# Substitutions in a minibinder against a Bacillota tail assembly chaperone

The starting design is an 80-residue helical minibinder that lies against a largely helical face of its target, a tail assembly chaperone from Bacillota. All structures and binding effects described here are computed predictions, not experimental findings.

Target sequence: MSYYPIELDKVRNFKYGMKALSLIEKKFKKPIAEIEAMQTGALSMEEYSVIMWAGLQHEDKDLTPDKVMELIDEHSSLMEATKIMWEALNSVFKTGEETGETKEKNK

Starting design: SRRERIRELAELEEELERANIRFNEKLIAEERERRKARAREEGGGEEAEEEIEELAKVELAEAKASIRRRTRAMFLMALQ

Predicted complex (target, then binder):
């Protein structure tokens, strides 16, 4: 699993491990594959806040979705944060090939 | 400069769109394979699998169109 840094009040890392995915599913009350907004890419601002928070929570358990959005407003931008979020989410589909890529970015 | 800012936003738009579409391609592909596996277990033939494949192509095209519209909207909002 790779880390995806975002410059906020400090450099924080998006990570979508099993805990982050579980947090997302709890907030949306359904499995990720059944979240229509994820399937279409048509996420609301509230949905973005939840997903971004879940990916950042592993480094700071006191974060909330609202605080994450405040940090993005102050230190970054919606477009930059959203781009990094999607890049980090793509690592969830580590298609087995990633486990054999010891010489590449996967450390 | 204004021209430099516009170029930076356009690059972000492209990168965001690509990352979003890539995720949706993977999600649709995984669902496609699950549907095919279920069809095989239920005795479905090649016609059932071809129908599932065609549905996934339509779903992906629809997702791409939606993603492009929303990504463009983000770009235009940022430009203001």

The binder's first helix supplies most of the interface. At one end, Leu12 and Leu16 rest on the target stretch from Met79 to Lys83, and Glu15 forms a salt bridge with target Lys83. In the middle, Ala19 and Asn20 meet target Trp86, while Phe23 sits among target Met38, Trp86, Leu89, Asn90 and Phe93. Farther along, Lys26, Leu27 and Glu30 gather around target Phe93. From the second helix, Arg70 touches target Ala42, and Met74 reaches target Tyr48 and Met79.

Each round alters the parent sequence, meaning the best design so far, and is judged against it. All substitutions are in the binder.

1. After Leu12 to Phe, the binder is predicted to hold the target more loosely than the parent sequence does. Leucine lies against target Met79, Glu80 and Lys83, whereas the variant cannot be placed reliably on the target. A rigid aromatic ring may fit this spot less well than leucine's smaller aliphatic side chain. Leu12 stays.

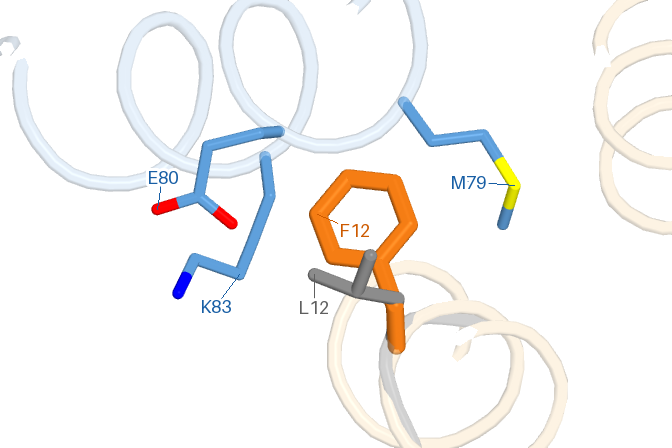
Leu12 to Phe, overlaid on the parent pose beside target Met79, Glu80 and Lys83, with the old side chain gray, the new one orange and target residues blue. Here and below, any dashes link polar atoms that lie close in one sampled model; the text counts only contacts that most of the models share.

2. Should Leu12 to Lys be made, recognition of the target is expected to deteriorate. Lysine could in principle pair with target Glu80, but it would also bring a positive charge toward target Lys83 and the nonpolar Met79. No dependable bound arrangement emerges, so a poor trade of hydrophobic contact for charge is only an inference. The substitution is dropped.

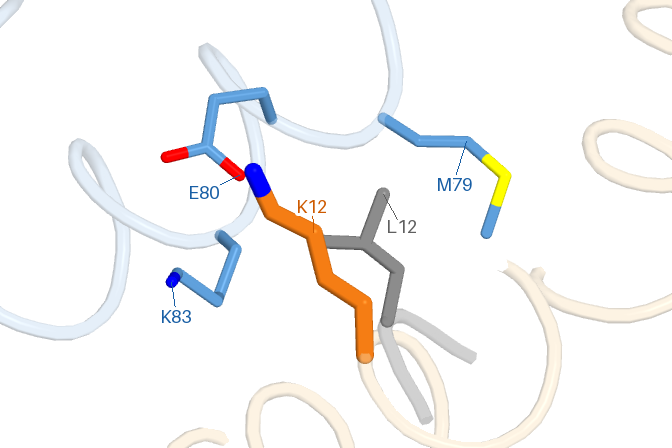
Leu12 to Lys, overlaid on the parent pose beside target Met79, Glu80 and Lys83.

3. Arg22 to Glu leaves the design a stronger binder in the prediction. Both side chains lean on target Asn90, so the contacts do not explain the gain. Reversing the charge might alter longer-range electrostatics or interactions within the binder's own helix. Glu22 enters the parent sequence.

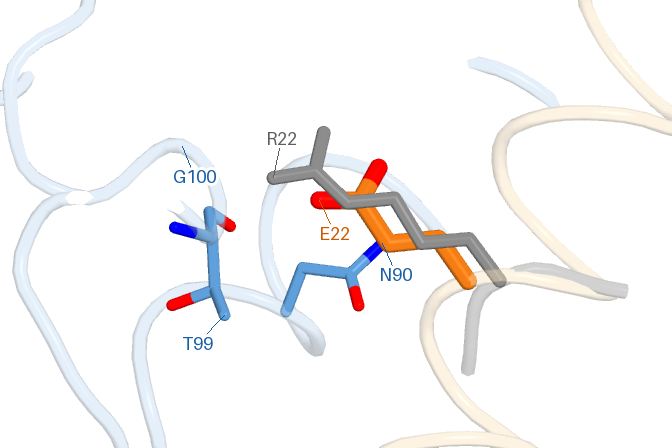
Arg22 to Glu, with target Asn90, Thr99 and Gly100.

4. This round looks at Leu27 to Gln, and the predicted call is greatly reduced binding. In the parent sequence, leucine nestles against target Ala33, Met38, Gln39 and Phe93, a mostly nonpolar patch. With glutamine, the binder's position becomes uncertain. Burying an amide is costly unless it finds hydrogen-bond partners, which plausibly accounts for the loss. Leu27 is kept.

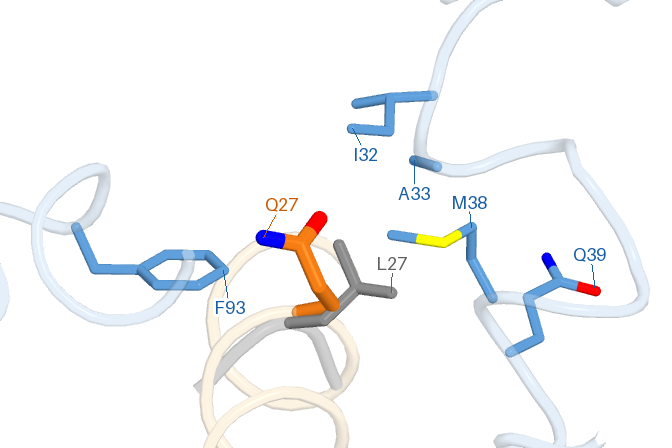
Leu27 to Gln, overlaid on the parent pose among target Ile32, Ala33, Met38, Gln39 and Phe93.

5. With Glu15 to Tyr and Ala63 to Ser, modelled engagement with the target fades sharply. Glu15 had paired with target Lys83, and Ala63, on the second helix, had touched target Thr40. The variant has no convincing placement. One substitution exchanges a charge for a bulky ring and the other adds a hydroxyl at a contact, but their effects cannot be separated. Neither is retained.

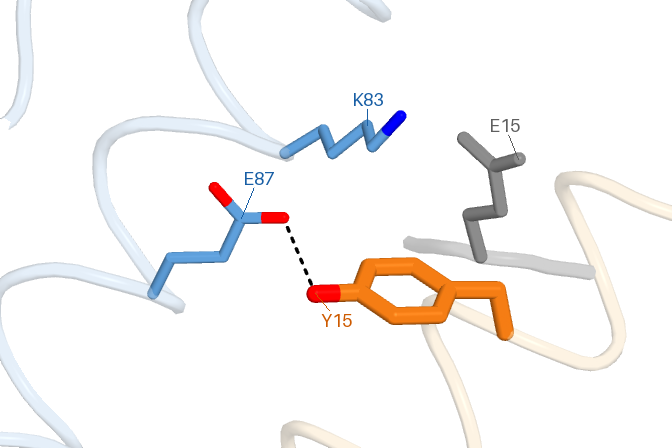
Glu15 to Tyr, with target Lys83 and Glu87.

6. Computed affinity following Phe23 to Ile and Glu30 to Val turns out far lower. Phe23 had spanned target Met38, Trp86, Leu89, Asn90 and Phe93, while Glu30 touched only target Phe93. The new complex is too uncertain to read. Isoleucine probably cannot cover the same surface as the ring, although both new residues also branch at the beta carbon, which helices tend to disfavor. The parent sequence stands.

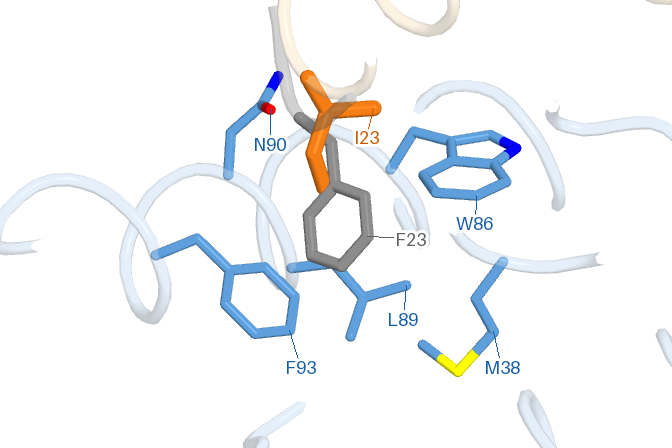
Phe23 to Ile, with target Met38, Trp86, Leu89, Asn90 and Phe93.

7. After Glu31 to Leu, the binder is predicted to grip the target more tightly than the parent sequence does. Glutamate only grazed target Ala33, whereas leucine settles against both Ala33 and Gln39 of the target. A nonpolar side chain seems better suited to this edge of the interface. Elsewhere, binder Asn20 gains a hydrogen bond to target Trp86, and binder Glu30 loses contact with target Phe93. Leu31 is carried forward.

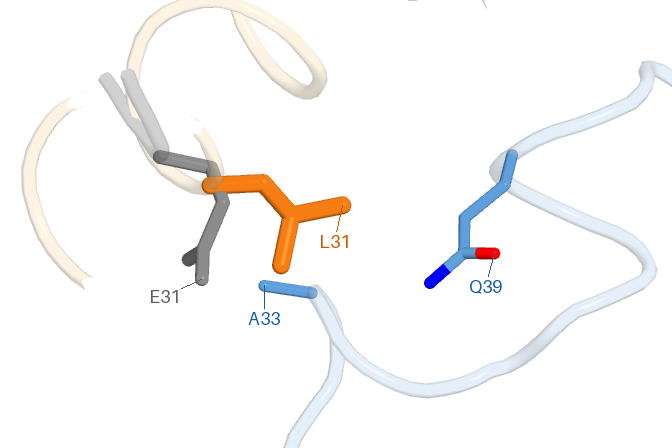
Glu31 to Leu, with target Ala33 and Gln39.

8. Should Ala19 to Gly be made, recognition is predicted to worsen. The backbone hydrogen bond to target Asn90 survives, but the methyl group that rested on target Trp86 is gone. Binder Asn20 also loses its hydrogen bond to that tryptophan and Leu31 leaves target Gln39, though Lys26 gains a bond to the backbone of target Asn90. Lost packing and glycine's flexibility within a helix may both contribute. Ala19 stays.

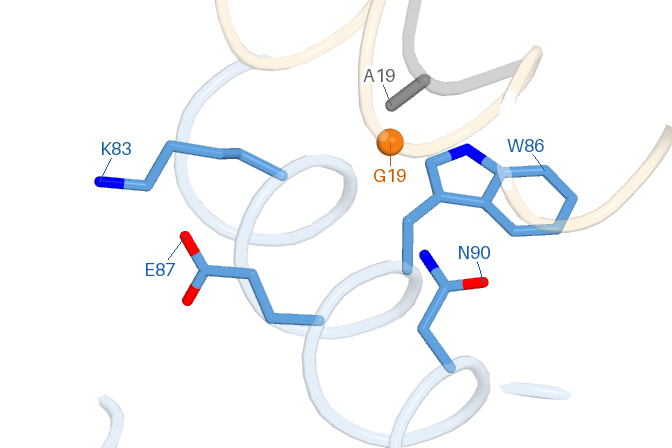
Ala19 to Gly, with target Lys83, Trp86, Glu87 and Asn90.

9. Leu12 to Val leaves the design a weaker binder, as modelled. Valine still meets target Met79 and Lys83 but no longer reaches target Glu80. New contacts from binder Glu13 to target Met79 and from binder Ala19 to target Glu87 do not make up the difference. This suggests that leucine's length and shape matter along with its hydrophobicity, and it is retained.

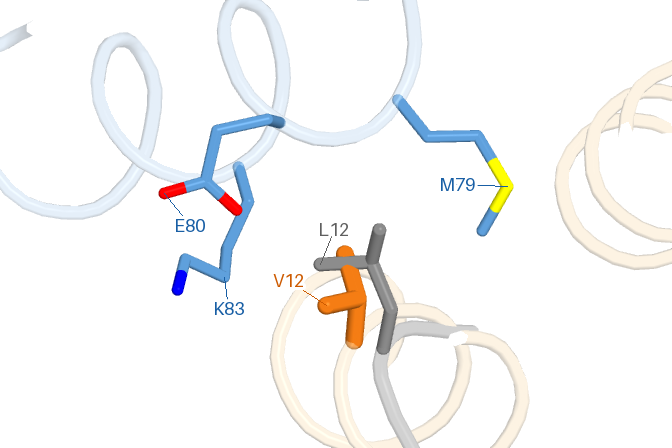
Leu12 to Val, with target Met79, Glu80 and Lys83.

10. For Leu12 to Glu, the predicted call is a large reduction in binding. Leucine's contacts with target Met79, Glu80 and Lys83 give way to a carboxylate close to the negative charge of target Glu80. The hydrogen bond between binder Asn20 and target Trp86 disappears too. Repulsion on top of lost packing is a reasonable explanation for the size of the drop. The parent sequence is unchanged.

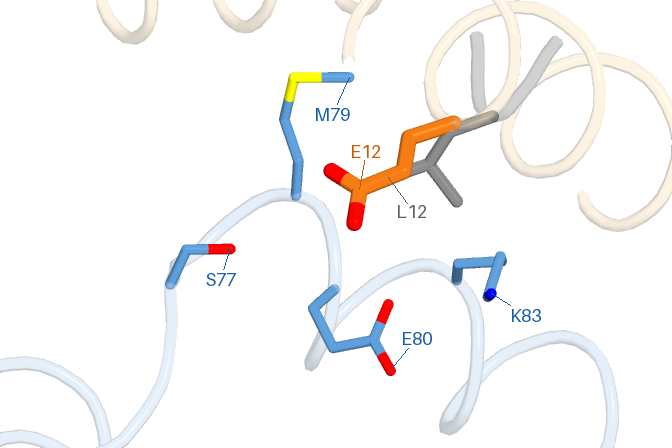
Leu12 to Glu, with target Ser77, Met79, Glu80 and Lys83.

11. The Glu13 to Val variant's engagement with the target is expected to fall steeply. Glu13 only brushes target Met79, and the variant yields no trustworthy complex, so direct contacts leave the result unexplained. Valine's low helix propensity, or the loss of a charge that steadies the binder itself, may be responsible. Glu13 remains.

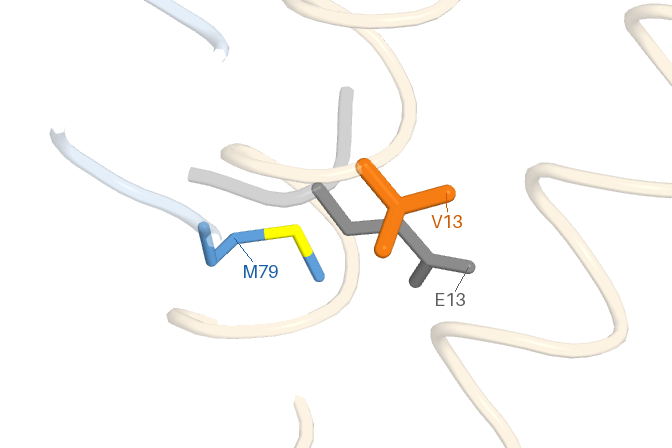
Glu13 to Val, with target Met79.

12. Predicted affinity following Asn20 to His and Asn24 to Ala turns out much higher. Histidine preserves the packing and hydrogen bond with target Trp86 and adds a hydrogen bond to the backbone of target Met38. Alanine gives up Asn24's bonds to the backbone of target Met38 and Gln39 and simply rests against Gln39. Binder Leu16 now reaches target Met79, Ile28 meets target Gln39, and Lys26 bonds to the backbone of target Asn90, while Leu31 eases off target Gln39 and Ala63 leaves target Thr40. The small alanine may make room for histidine to bridge two parts of the target, but neither can be credited alone. Both join the parent sequence.

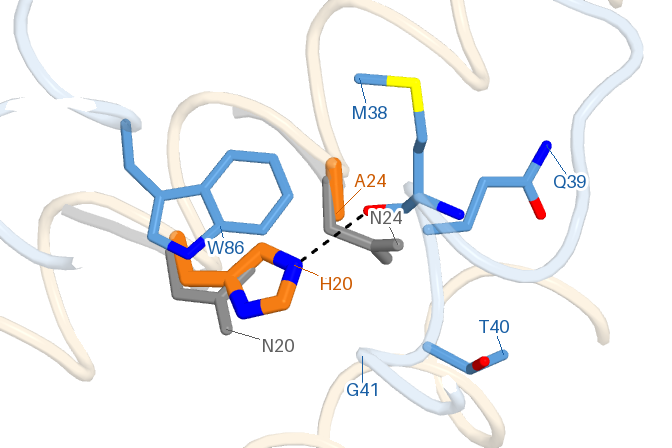
Asn20 to His and Asn24 to Ala, with target Met38, Gln39, Thr40, Gly41 and Trp86.

13. After Leu27 to Ile, the modelled binder holds on about as tightly as the parent sequence does. Isoleucine keeps target Ala33, Gln39 and Phe93 but misses target Ile32 and Met38. Binder Phe23 and Ile28 lose their packing against target Asn90 and Gln39, respectively, and the salt bridge from binder Arg34 to target Glu34 opens. Set beside the glutamine result, this suggests that nonpolar character matters more here than exact shape. With no gain, Leu27 stays.

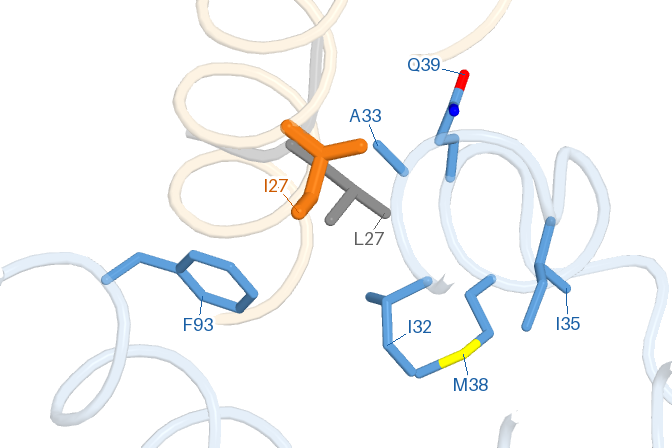
Leu27 to Ile, with target Ile32, Ala33, Ile35, Met38, Gln39 and Phe93.

14. Should Glu15 to Leu be made, recognition is expected to continue essentially unaltered. The salt bridge to target Lys83 is lost, but leucine still lies along that residue. Lysine has a long hydrocarbon stem, and nonpolar contact with it may be worth about as much as the charge pair. The parent sequence keeps Glu15.

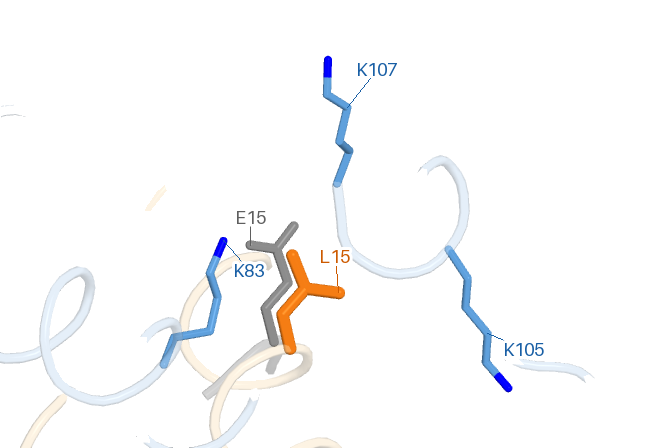
Glu15 to Leu, with target Lys83, Lys105 and Lys107.

15. Phe23 to His together with Leu31 to Phe leaves a much weaker predicted binder. Phe23 had filled the largely hydrophobic site around target Trp86 and Phe93, whereas Leu31 by now only skims target Ala33, Glu34 and Gln39. No reliable binding geometry is found for the variant. Putting a smaller, more polar ring at position 23 is the likelier cause, though added bulk at 31 cannot be excluded. Both are discarded.

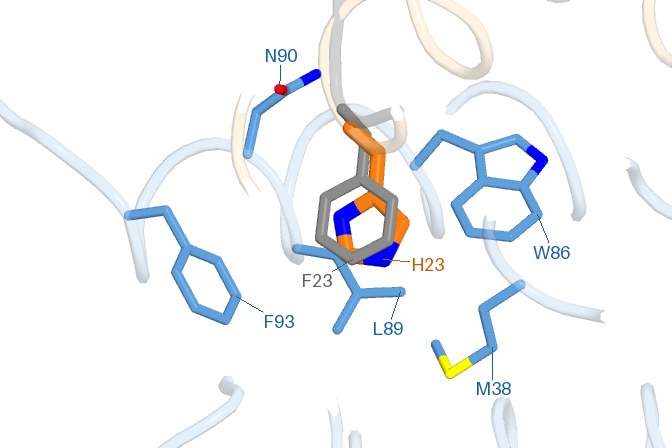
Phe23 to His, overlaid on the parent pose among target Met38, Trp86, Leu89, Asn90 and Phe93.

16. This round pairs Glu22 to Arg with Lys26 to Asn, and the predicted call is no appreciable change in binding. Arginine still touches target Asn90 but sits near the like charge of target Lys103. Asparagine stays against target Phe93 without lysine's hydrogen bond to the backbone of target Asn90, and binder Leu27 slips off target Met38. The contacts do not explain why undoing round 3 costs so little here; the effect of position 22 may depend on the surrounding sequence. Neither substitution is adopted.

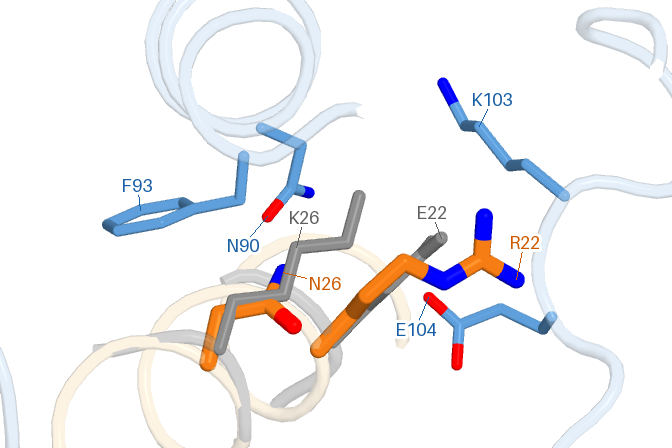
Glu22 to Arg and Lys26 to Asn, with target Asn90, Phe93, Lys103 and Glu104.

17. With Ile67 to Phe and Met74 to Thr, computed engagement with the target weakens greatly. Ile67 had rested on target Thr40 and Met74 on target Tyr48 and Leu78, but neither replacement keeps a consistent contact. Binder His20 trades its hydrogen bond to target Trp86 for one to the backbone of target Gln39 and a contact with target Thr40. Binder Ala63 and Arg70 lose target Gln39 and Gly41, respectively, while Phe75 picks up target Leu78. The second helix therefore appears to help seat the first, although the two substitutions cannot be judged separately. Neither is kept.

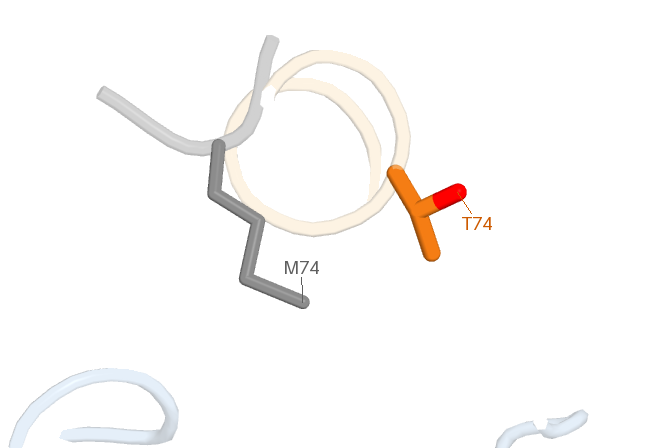
Met74 to Thr, with the parent binder overlaid on the new pose and no target residue near enough to be drawn.

The best design overall is the one from round 12. It carries Asn20 to His, Arg22 to Glu, Asn24 to Ala and Glu31 to Leu, and is predicted to bind far better than the starting design, through a confidently modelled interface.

Final design: SRRERIRELAELEEELERAHIEFAEKLIAELRERRKARAREEGGGEEAEEEIEELAKVELAEAKASIRRRTRAMFLMALQ

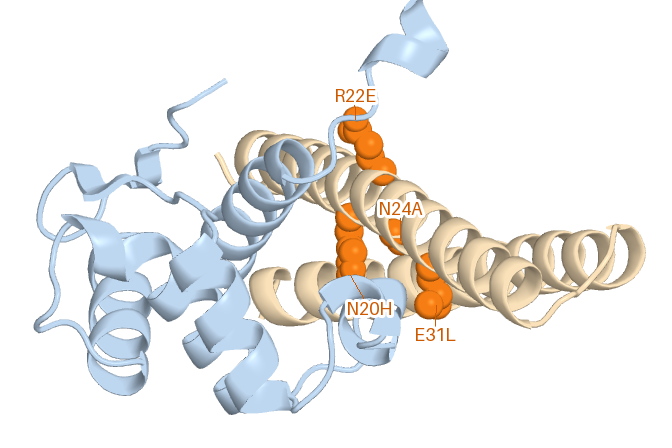
The whole final complex, with the target pale blue, the binder pale orange and the side chains that differ from the start as orange spheres.

Against this target, the predictions favor a helix with a well-fitted hydrophobic stripe. On the binder, that means leucine at 12, beside Leu16, for the surface around target Met79 and Lys83, and alanine rather than glycine at 19. Position 27 suits leucine or isoleucine against target Ala33 and Phe93. Phenylalanine at 23 appears to be the central anchor, though it was only replaced alongside other substitutions.

Around that stripe, the predictions favor His20 paired with Ala24, with the histidine linking target Trp86 to the backbone of target Met38. Glu22 and Leu31 each help when introduced, and the second helix does better with Ile67 and Met74 left in place. Position 15 accepts glutamate or leucine, so its salt bridge seems optional. The changes to avoid are charge or a different size at 12, especially an acid near target Glu80, along with a polar amide at 27, valine at 13, and probably any smaller or more polar replacement for Phe23.